Scientist: A serine flanked by an aspartate and a leucine marks the site on our target, a bacterial carrier domain-containing protein. The binder is a 92-residue minibinder.

The target sequence is: MNDLRQKITVQFHETLDATDSKLLVDELKDDTVLLDSGLDSLGFAILVARLEEELEFDPFVEMEDAVYPVTFGDFIAIYERREAQE

The starting design is: SLEEAKEISKEAEELIKKGDYPIFVEFIKAVLKVKGNLNVLRQAIIMFLSSAGIKSSSEFESLRKEVEESEELSEETKEAVLEVLDEVEKNN

Predicted structure:
């Protein structure tokens, strides 16, 4: 069990609720395309802000290259890579 | 406020679909108020353009014009936005 993955998954659902959005797939999975998930553009920014509050780091600030996560798995990997570098 | 940002984002999608491109700068400002990070902004723009169905060269040119003409956005922000607009248009 990955505590970071669970925190991200829970916050994703909470952010959908906070933005009055609904998950558009039966289950959020690593191969879920973010554009098809129900998370809107502002929701994405809110999710990252809330995760920074909870995790005390923001991997998007620290990246040197532009990275465009396509799937939920891509999004999680950005956080996992940053945590591993601690 | 978060509630103000939510209303701007919802309004911006509706207005962009109708060709009211000046609202794009207000959307950018709303995202930056929530999270002042250019990498987050790039992703938010990708998602916004997809949701709004922006596809034509004339639409992208109108959005570029609004960004280039803005006196409110920093040069760093403009560069990031113009880069993502080019990337999205290329991948159409």
């Amino acid at each position: 069990m990955n505590d970071l993955r669970q925190k991200i998954t829970v916050q994703f659902h909470e952010t959908l609720d906070a933005t009055d959005s609904k998950l558009l797939v039966d289950e959020l999975k690593d191969d879920t395309v973010l554009l098809d998930s129900g998370l809107d553009s502002l929701g994405f920014a809110i999710l990252v802000a809330r995760l920074e509050e909870e995790l005390e780091f923001d991997p998007f600030v620290e990246m040197e290259d532009a990275v465009y996560p396509v799937t939920f798995g891509d999004f999680i990997a950005i956080y996992e890579r940053r945590e591993a570098q601690e | 406020s978060l509630e103000e940002a939510k209303e701007i984002s919802k309004e911006a999608e509706e207005l962009i679909k109708k060709g009211d491109y000046p609202i794009f700068v207000e959307f950018i400002k709303a995202v930056l108020k929530v999270k002042g990070n250019l990498n987050v902004l790039r992703q938010a723009i990708i998602m916004f353009l997809s949701s709004a169905g922006i596809k034509s060269s004339s639409e992208f040119e109108s959005l570029r014009k609004e960004v280039e003409e803005s006196e409110e956005l920093s040069e760093e922000t403009k560069e990031a936005v113009l880069e993502v607009l080019d990337e999205v248009e290329k991948n159409n």

Colleague: That serine is the target's S41. All structures and binding outcomes here are computed rather than measured. The binder's first two helices meet the target around L42, while its third runs past the target's S41 and F44 and a loop carrying Y68.

Scientist: Is the V34Y, V40L variant predicted to improve on the starting design?

Colleague: No, it is a large step backward, so the start remains our working design. Binder V34, in helix 2, rests against target L42, A45 and I46, and tyrosine keeps only the last. Binder V40, in helix 3, nestles among target F44, A45, V48 and F60, and leucine keeps only A45. The pose shifts, suggesting that one or both replacements are too bulky.

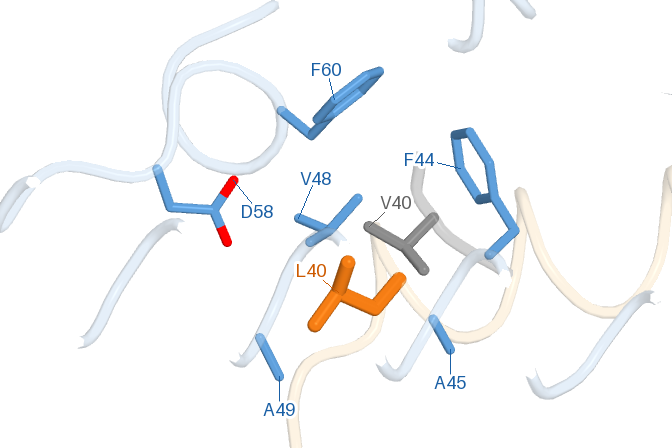
V40L is shown near target F44, A45, V48 and F60, with the old side chain gray, the new one orange and target residues blue. Each close-up shows one of several predicted models, with close polar atoms joined by dashes; a bond that most other predictions lack is treated as absent in the text.

Scientist: True or false: N37D with Q43K weakens predicted binding.

Colleague: True, severely. Binder N37, in the loop before helix 3, hydrogen bonds to the backbone of target F60. Aspartate loses that bond and puts a negative charge near target D58. In helix 3, lysine lies against target F44, F60 and Y68 but gives up glutamine's bond to the target's P69 backbone. Either new charge could be costly.

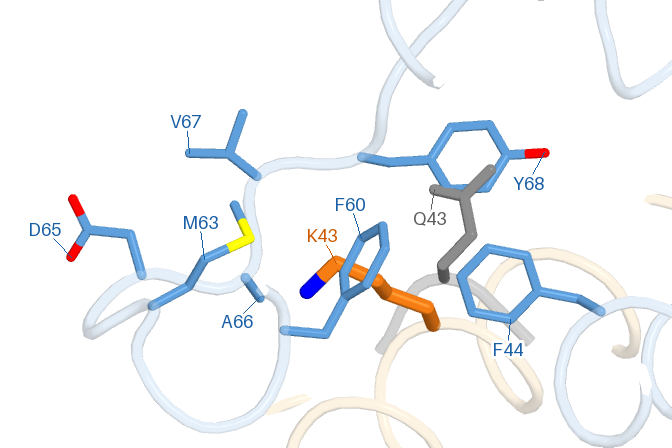
Q43K is shown with target F44, F60 and Y68.

Scientist: Any predicted binding penalty from N37L alone?

Colleague: Yes, a large one. The variant cannot be placed reliably on the target, so its contacts are unknown. Leucine's side chain cannot reproduce asparagine's hydrogen bond to the target's F60 backbone, which may be the problem.

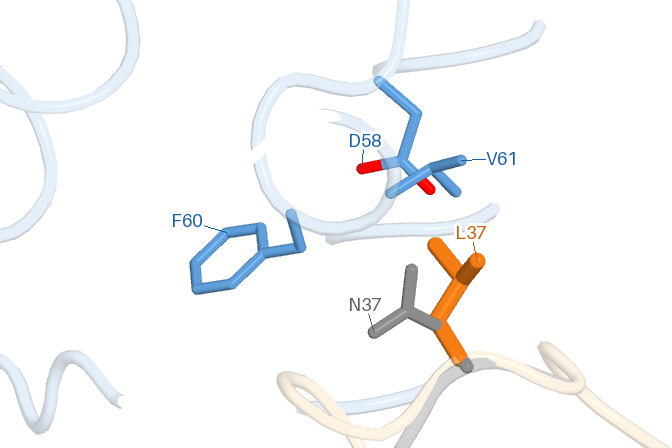
N37L is overlaid on the earlier design's pose, beside target D58, F60 and V61.

Scientist: Do K6R and F48L make the modelled binding better?

Colleague: No, it gets worse. In helix 1, arginine retains lysine's bond to the backbone of target A18 and its contact with T19, but leaves target L42. Binder position 48, in helix 3, only grazes target S41 with either side chain. The lost packing is one possible cause.

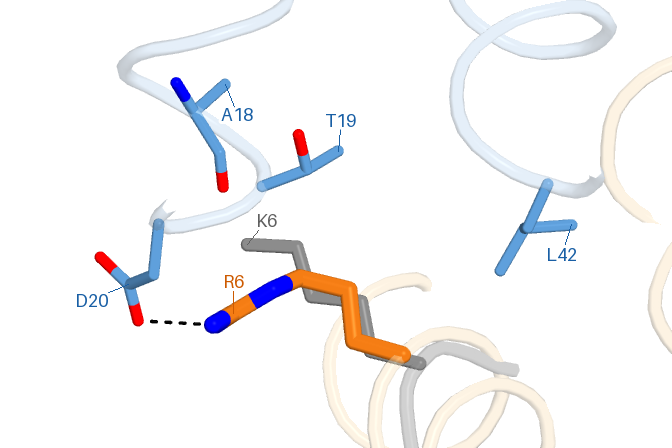
K6R is shown with target A18, T19, D20 and L42.

Scientist: Is V34A expected to be an improvement on the working design?

Colleague: No, a step backward. Alanine hardly reaches target L42, A45 and I46, where valine fits closely. A new salt bridge between binder K10 and target D20 apparently cannot make up for that hydrophobic packing.

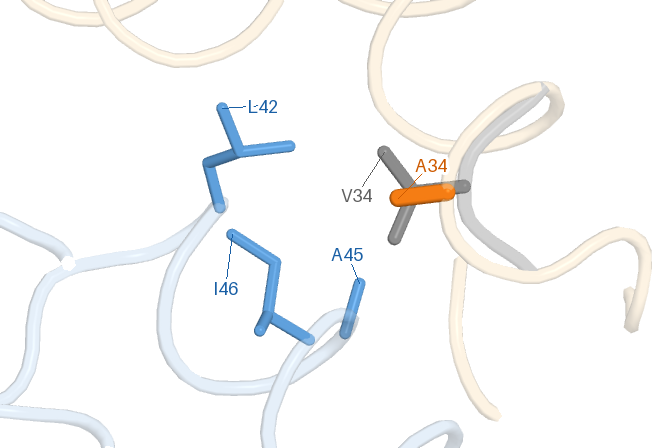
V34A is shown facing target L42, A45 and I46.

Scientist: True or false: F27M with F48L gives a weaker binder in the predictions.

Colleague: False; predicted binding hardly moves. In helix 2, methionine preserves phenylalanine's contact with target S41 and adds L42, while binder position 48 stays marginal. F48L is tolerated here, which casts suspicion on K6R in the earlier pair without proving it responsible.

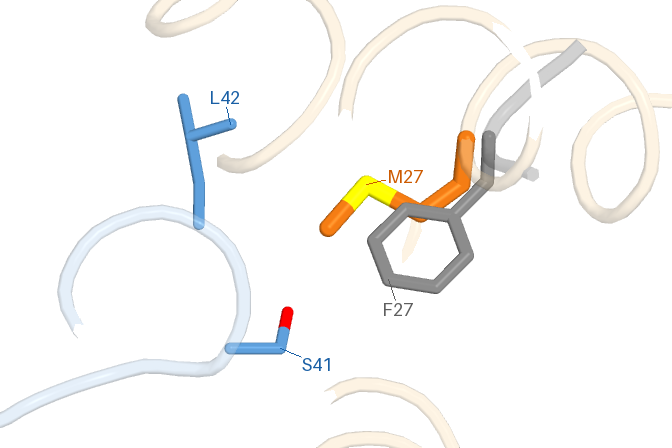
F27M is shown beside target S41 and L42.

Scientist: Any computed penalty from pairing F27M with N39D?

Colleague: Yes, a heavy one. Binder N39, early in helix 3, bonds to the target's F60 backbone and touches F60 and M63. Aspartate, lacking a side-chain donor, keeps only the F60 packing, and the methionine now just brushes target S41. Since F27M is tolerated in the previous pair, N39D is the likelier cause.

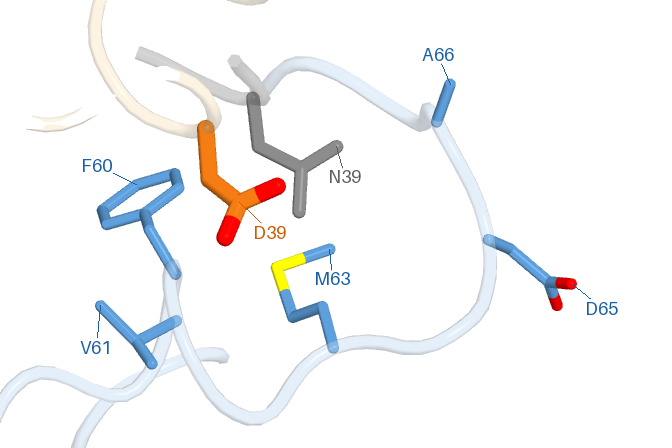
N39D is shown with target F60, V61 and M63.

Scientist: Does predicted binding go up with N39L and I46V?

Colleague: No, it goes down. Leucine stays against target M63 but loses both the bond and the packing with F60. Farther along helix 3, shortening the binder's I46 to valine nearly removes its contact with target Y68. Either loss could contribute.

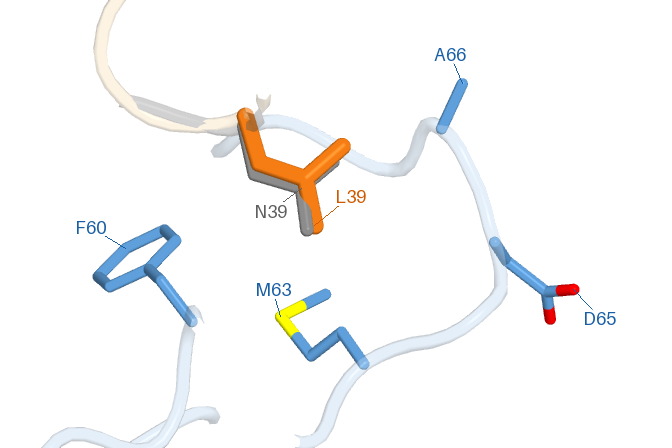
N39L is shown with target F60, M63 and A66.

Scientist: Would N39V with V40L be a predicted improvement?

Colleague: No, a major setback. Valine at binder position 39 touches target F60 and V61 without the backbone bond. Leucine at 40 leaves target F44, A45 and F60 and sits against V48 and A49. Both variants containing V40L shift the pose, hinting that leucine fits this pocket poorly.

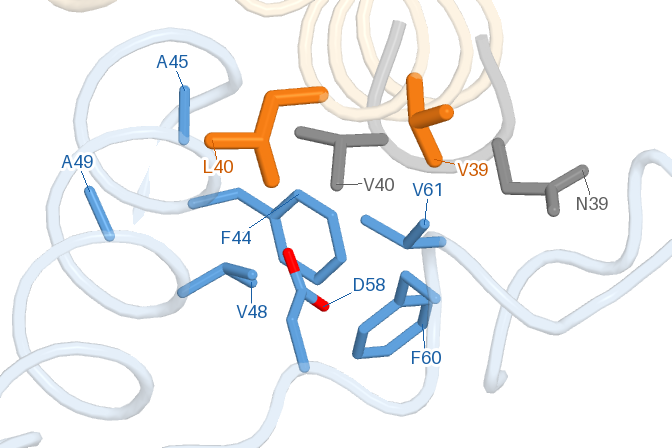
V40L and N39V are shown with target F44, V48, A49, F60 and V61.

Scientist: True or false: A44I lowers the expected affinity.

Colleague: True, it is predicted to fall. Binder A44, in helix 3, sits against target S41, and isoleucine also reaches target F44 and A45. However, binder F27 loses target S41, and binder V40 loses target A45. The larger side chain seems to gain its contacts by crowding out its neighbours.

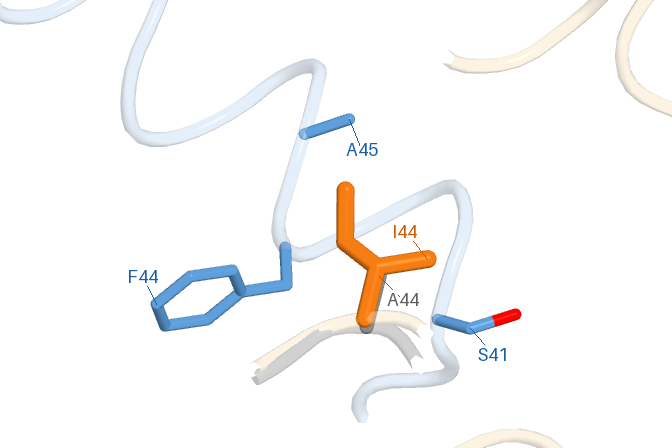
A44I is shown against target S41, F44 and A45.

Scientist: Any modelled binding penalty from Q43I?

Colleague: None; it's a bonus, and Q43I enters the working design. Glutamine touches target F44 and P69 and bonds to the P69 backbone. Isoleucine forfeits the bond but keeps both contacts and adds target F60 and Y68. Target Y68 also gains binder M47 as a partner while losing binder R42. Lysine reaches the same three rings in the N37D pair, so the advantage plausibly lies in filling this aromatic pocket without a charge.

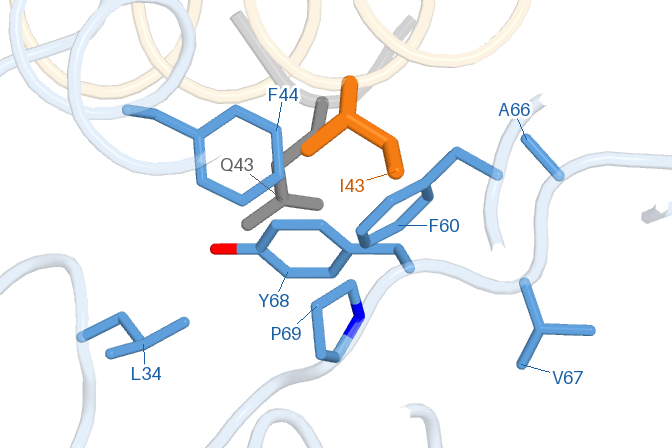
Q43I is shown among target F44, F60, Y68 and P69.

Scientist: Do R42W and I46M strengthen predicted binding?

Colleague: No, it stays about the same, and neither is kept. In helix 3, tryptophan settles against target A66, which arginine only skims, and methionine takes over isoleucine's contact with target Y68. Binder N39 loses its packing against target F60, so small gains and losses may cancel.

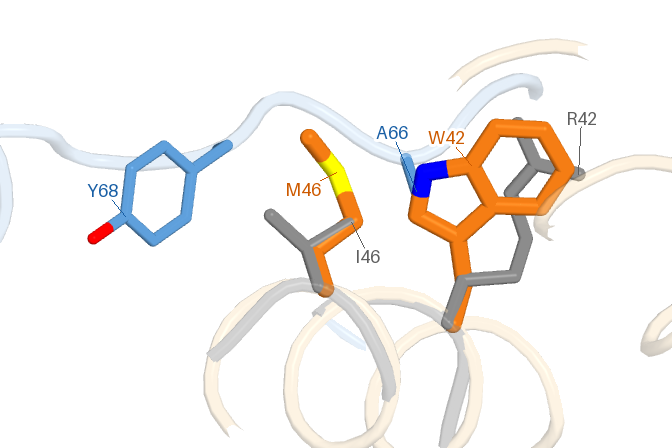
R42W and I46M are shown with target A66 and Y68.

Scientist: Is V40M with F48S predicted to beat the working design?

Colleague: No, it falls far behind. Methionine touches the same four target residues as valine, and serine, like phenylalanine, scarcely meets target S41. Binder N39 and A44 lose packing against target F60 and S41 respectively, but the contacts don't readily explain so large a drop. Crowding at position 40 or poorer packing within the binder might contribute.

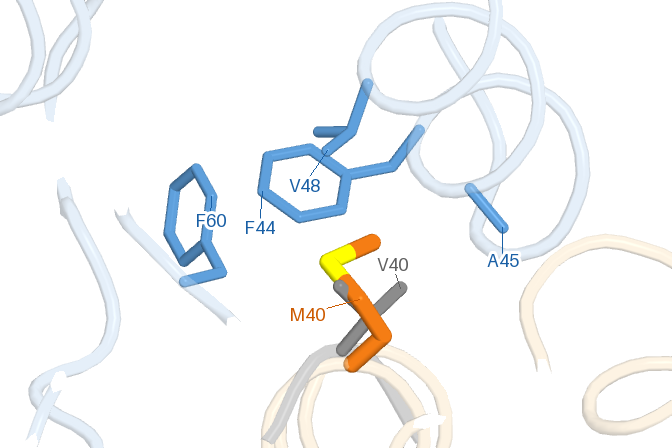
V40M is shown among target F44, A45, V48 and F60.

Scientist: True or false: L2F with V34I weakens the computed binding.

Colleague: False; it is computed to change very little. At the start of helix 1, phenylalanine meets target I46 as leucine does. Isoleucine at binder position 34 preserves valine's contacts with target L42, A45 and I46, as suits a similar branched side chain. Elsewhere, binder V31 gains target L42 and binder K6 loses its bond to target A18. Neither substitution is kept.

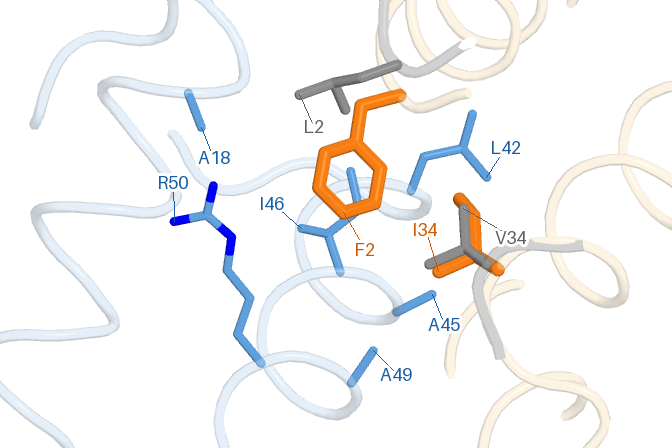
V34I and L2F are shown with target L42, A45 and I46.

Scientist: Any predicted cost from K6V with S9E?

Colleague: None, and no bonus either, so the working design stands. Valine keeps lysine's contact with target T19 but drops its bond to A18 and its current salt bridge with D20. Also in helix 1, glutamate retains serine's contact with target L42 and adds hydrogen bonds to target S41 and the L42 backbone. It lies close to target D40, however, and repulsion may offset those bonds.

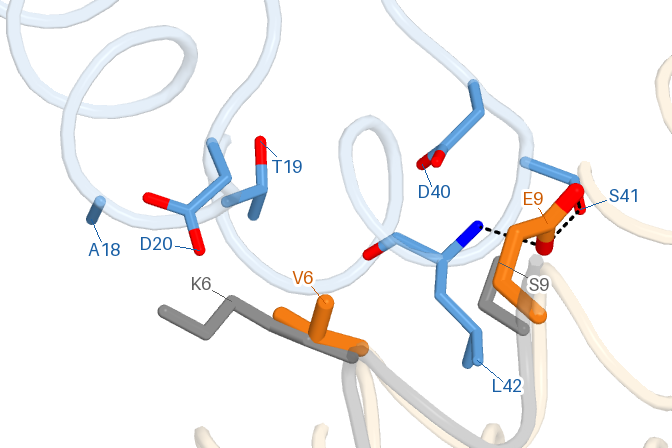
S9E and K6V are shown with target T19, D20, D40, S41 and L42.

Scientist: Does K6V with R42K make the modelled binding better?

Colleague: Yes, modelled binding goes up, and both join the working design. Valine again gives up lysine's polar contacts, but here touches target L42 as well as T19. Lysine at binder position 42 sits more closely against target A66 than arginine does, although binder N39 loses packing with target F60. Closer nonpolar contact may explain the gain, but neither substitution can take sole credit.

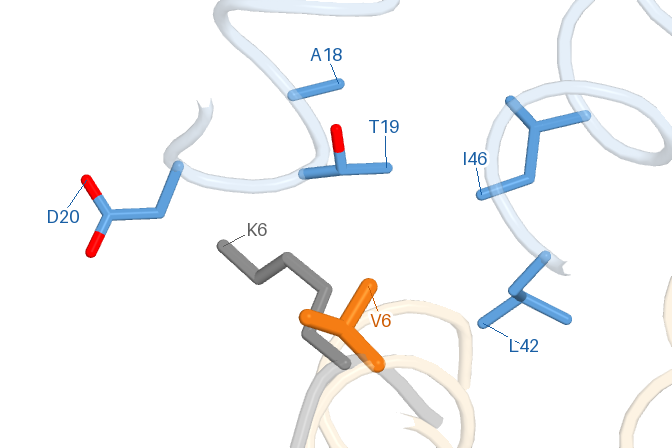
K6V is shown with target A18, T19, D20 and L42.

Scientist: Is the K10S, V40Y variant expected to be an improvement?

Colleague: No, a large step backward, with no dependable pose to inspect. In the working design, binder K10 in helix 1 bonds to the target's T19 backbone, and serine may be too short for that. Tyrosine probably overfills valine's pocket. Every variant enlarging binder V40 fares far worse, though each carries a second substitution.

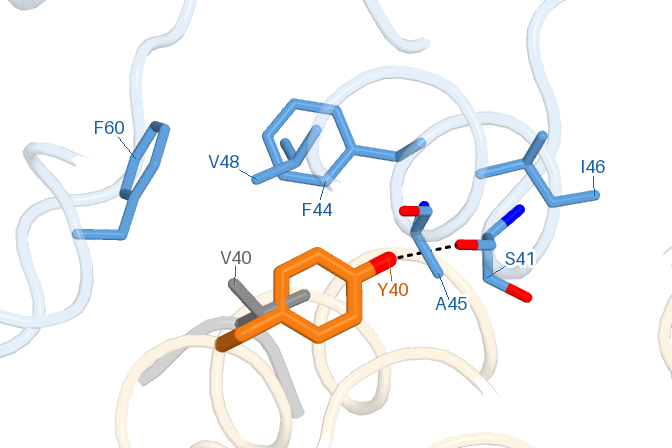
V40Y is shown with target F44, A45, V48 and F60.

Scientist: True or false: E13F with S50K weakens predicted binding.

Colleague: False, it is predicted to strengthen, and both are carried forward. In helix 3, serine hardly reaches target L35, whereas lysine lies against it, perhaps using its long hydrocarbon stem. Binder position 13, in helix 1, has no consistent target contact before or after. The lysine offers the visible explanation, but an indirect effect of the phenylalanine remains possible.

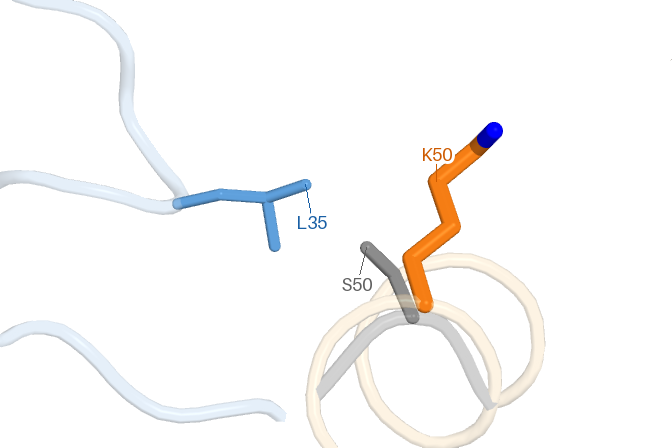
S50K is shown beside target L35.

Scientist: Any computed binding penalty from L2G?

Colleague: None, but no gain, so leucine stays. Glycine loses the contact with target I46, while binder A5 picks up target L42. With phenylalanine also tolerated in an earlier pair, this end of helix 1 seems to matter little.

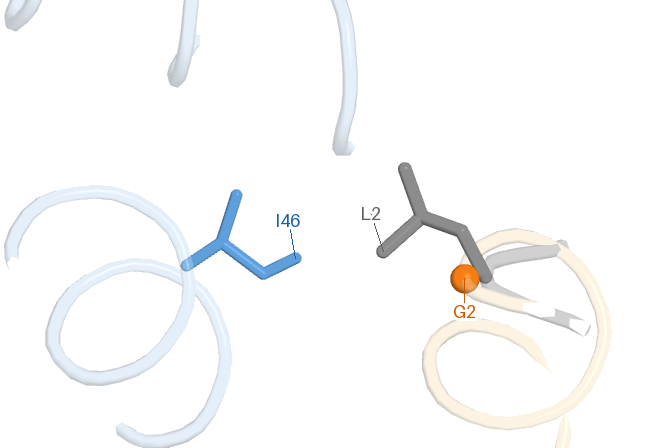
L2G is shown near target I46.

Scientist: Which design comes out best overall?

Colleague: The one carrying K6V, E13F, R42K, Q43I and S50K. It is predicted to bind far better than the start, with a confidently modelled interface.

Its sequence is: SLEEAVEISKEAFELIKKGDYPIFVEFIKAVLKVKGNLNVLKIAIIMFLKSAGIKSSSEFESLRKEVEESEELSEETKEAVLEVLDEVEKNN

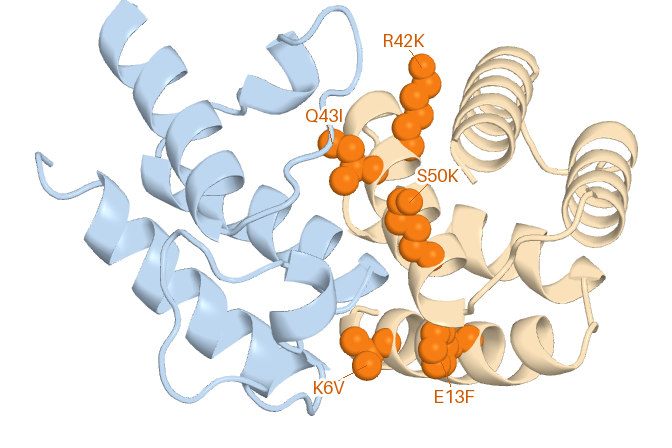
The whole final complex is shown with the target pale blue, the binder pale orange and side chains that differ from the start as orange spheres.

Scientist: What does this target want from a binder?

Colleague: The predictions favor a closely fitted hydrophobic face on helix 3. Binder I43 fills the space among target F44, F60, Y68 and P69, supported by the binder's I46 and M47. Binder V40 suits the pocket of target F44, A45, V48 and F60, and a small alanine suits binder position 44, opposite target S41. In helix 2, position 34 does best with valine or isoleucine against target L42, A45 and I46.

Around that core, they favor asparagines at binder positions 37 and 39, with N39 bonding to the backbone of target F60 and M63 in the final design, and binder K35 pairs with target E52 and D58. Binder V6, K42 and K50 add packing at the edges, though each arrives as part of a pair.

They argue against enlarging binder positions 40 or 44, shrinking 34 to alanine, and replacing either asparagine with an acidic or hydrophobic residue. Extra contacts alone are a poor guide, especially when they displace a neighbour or bring like charges together.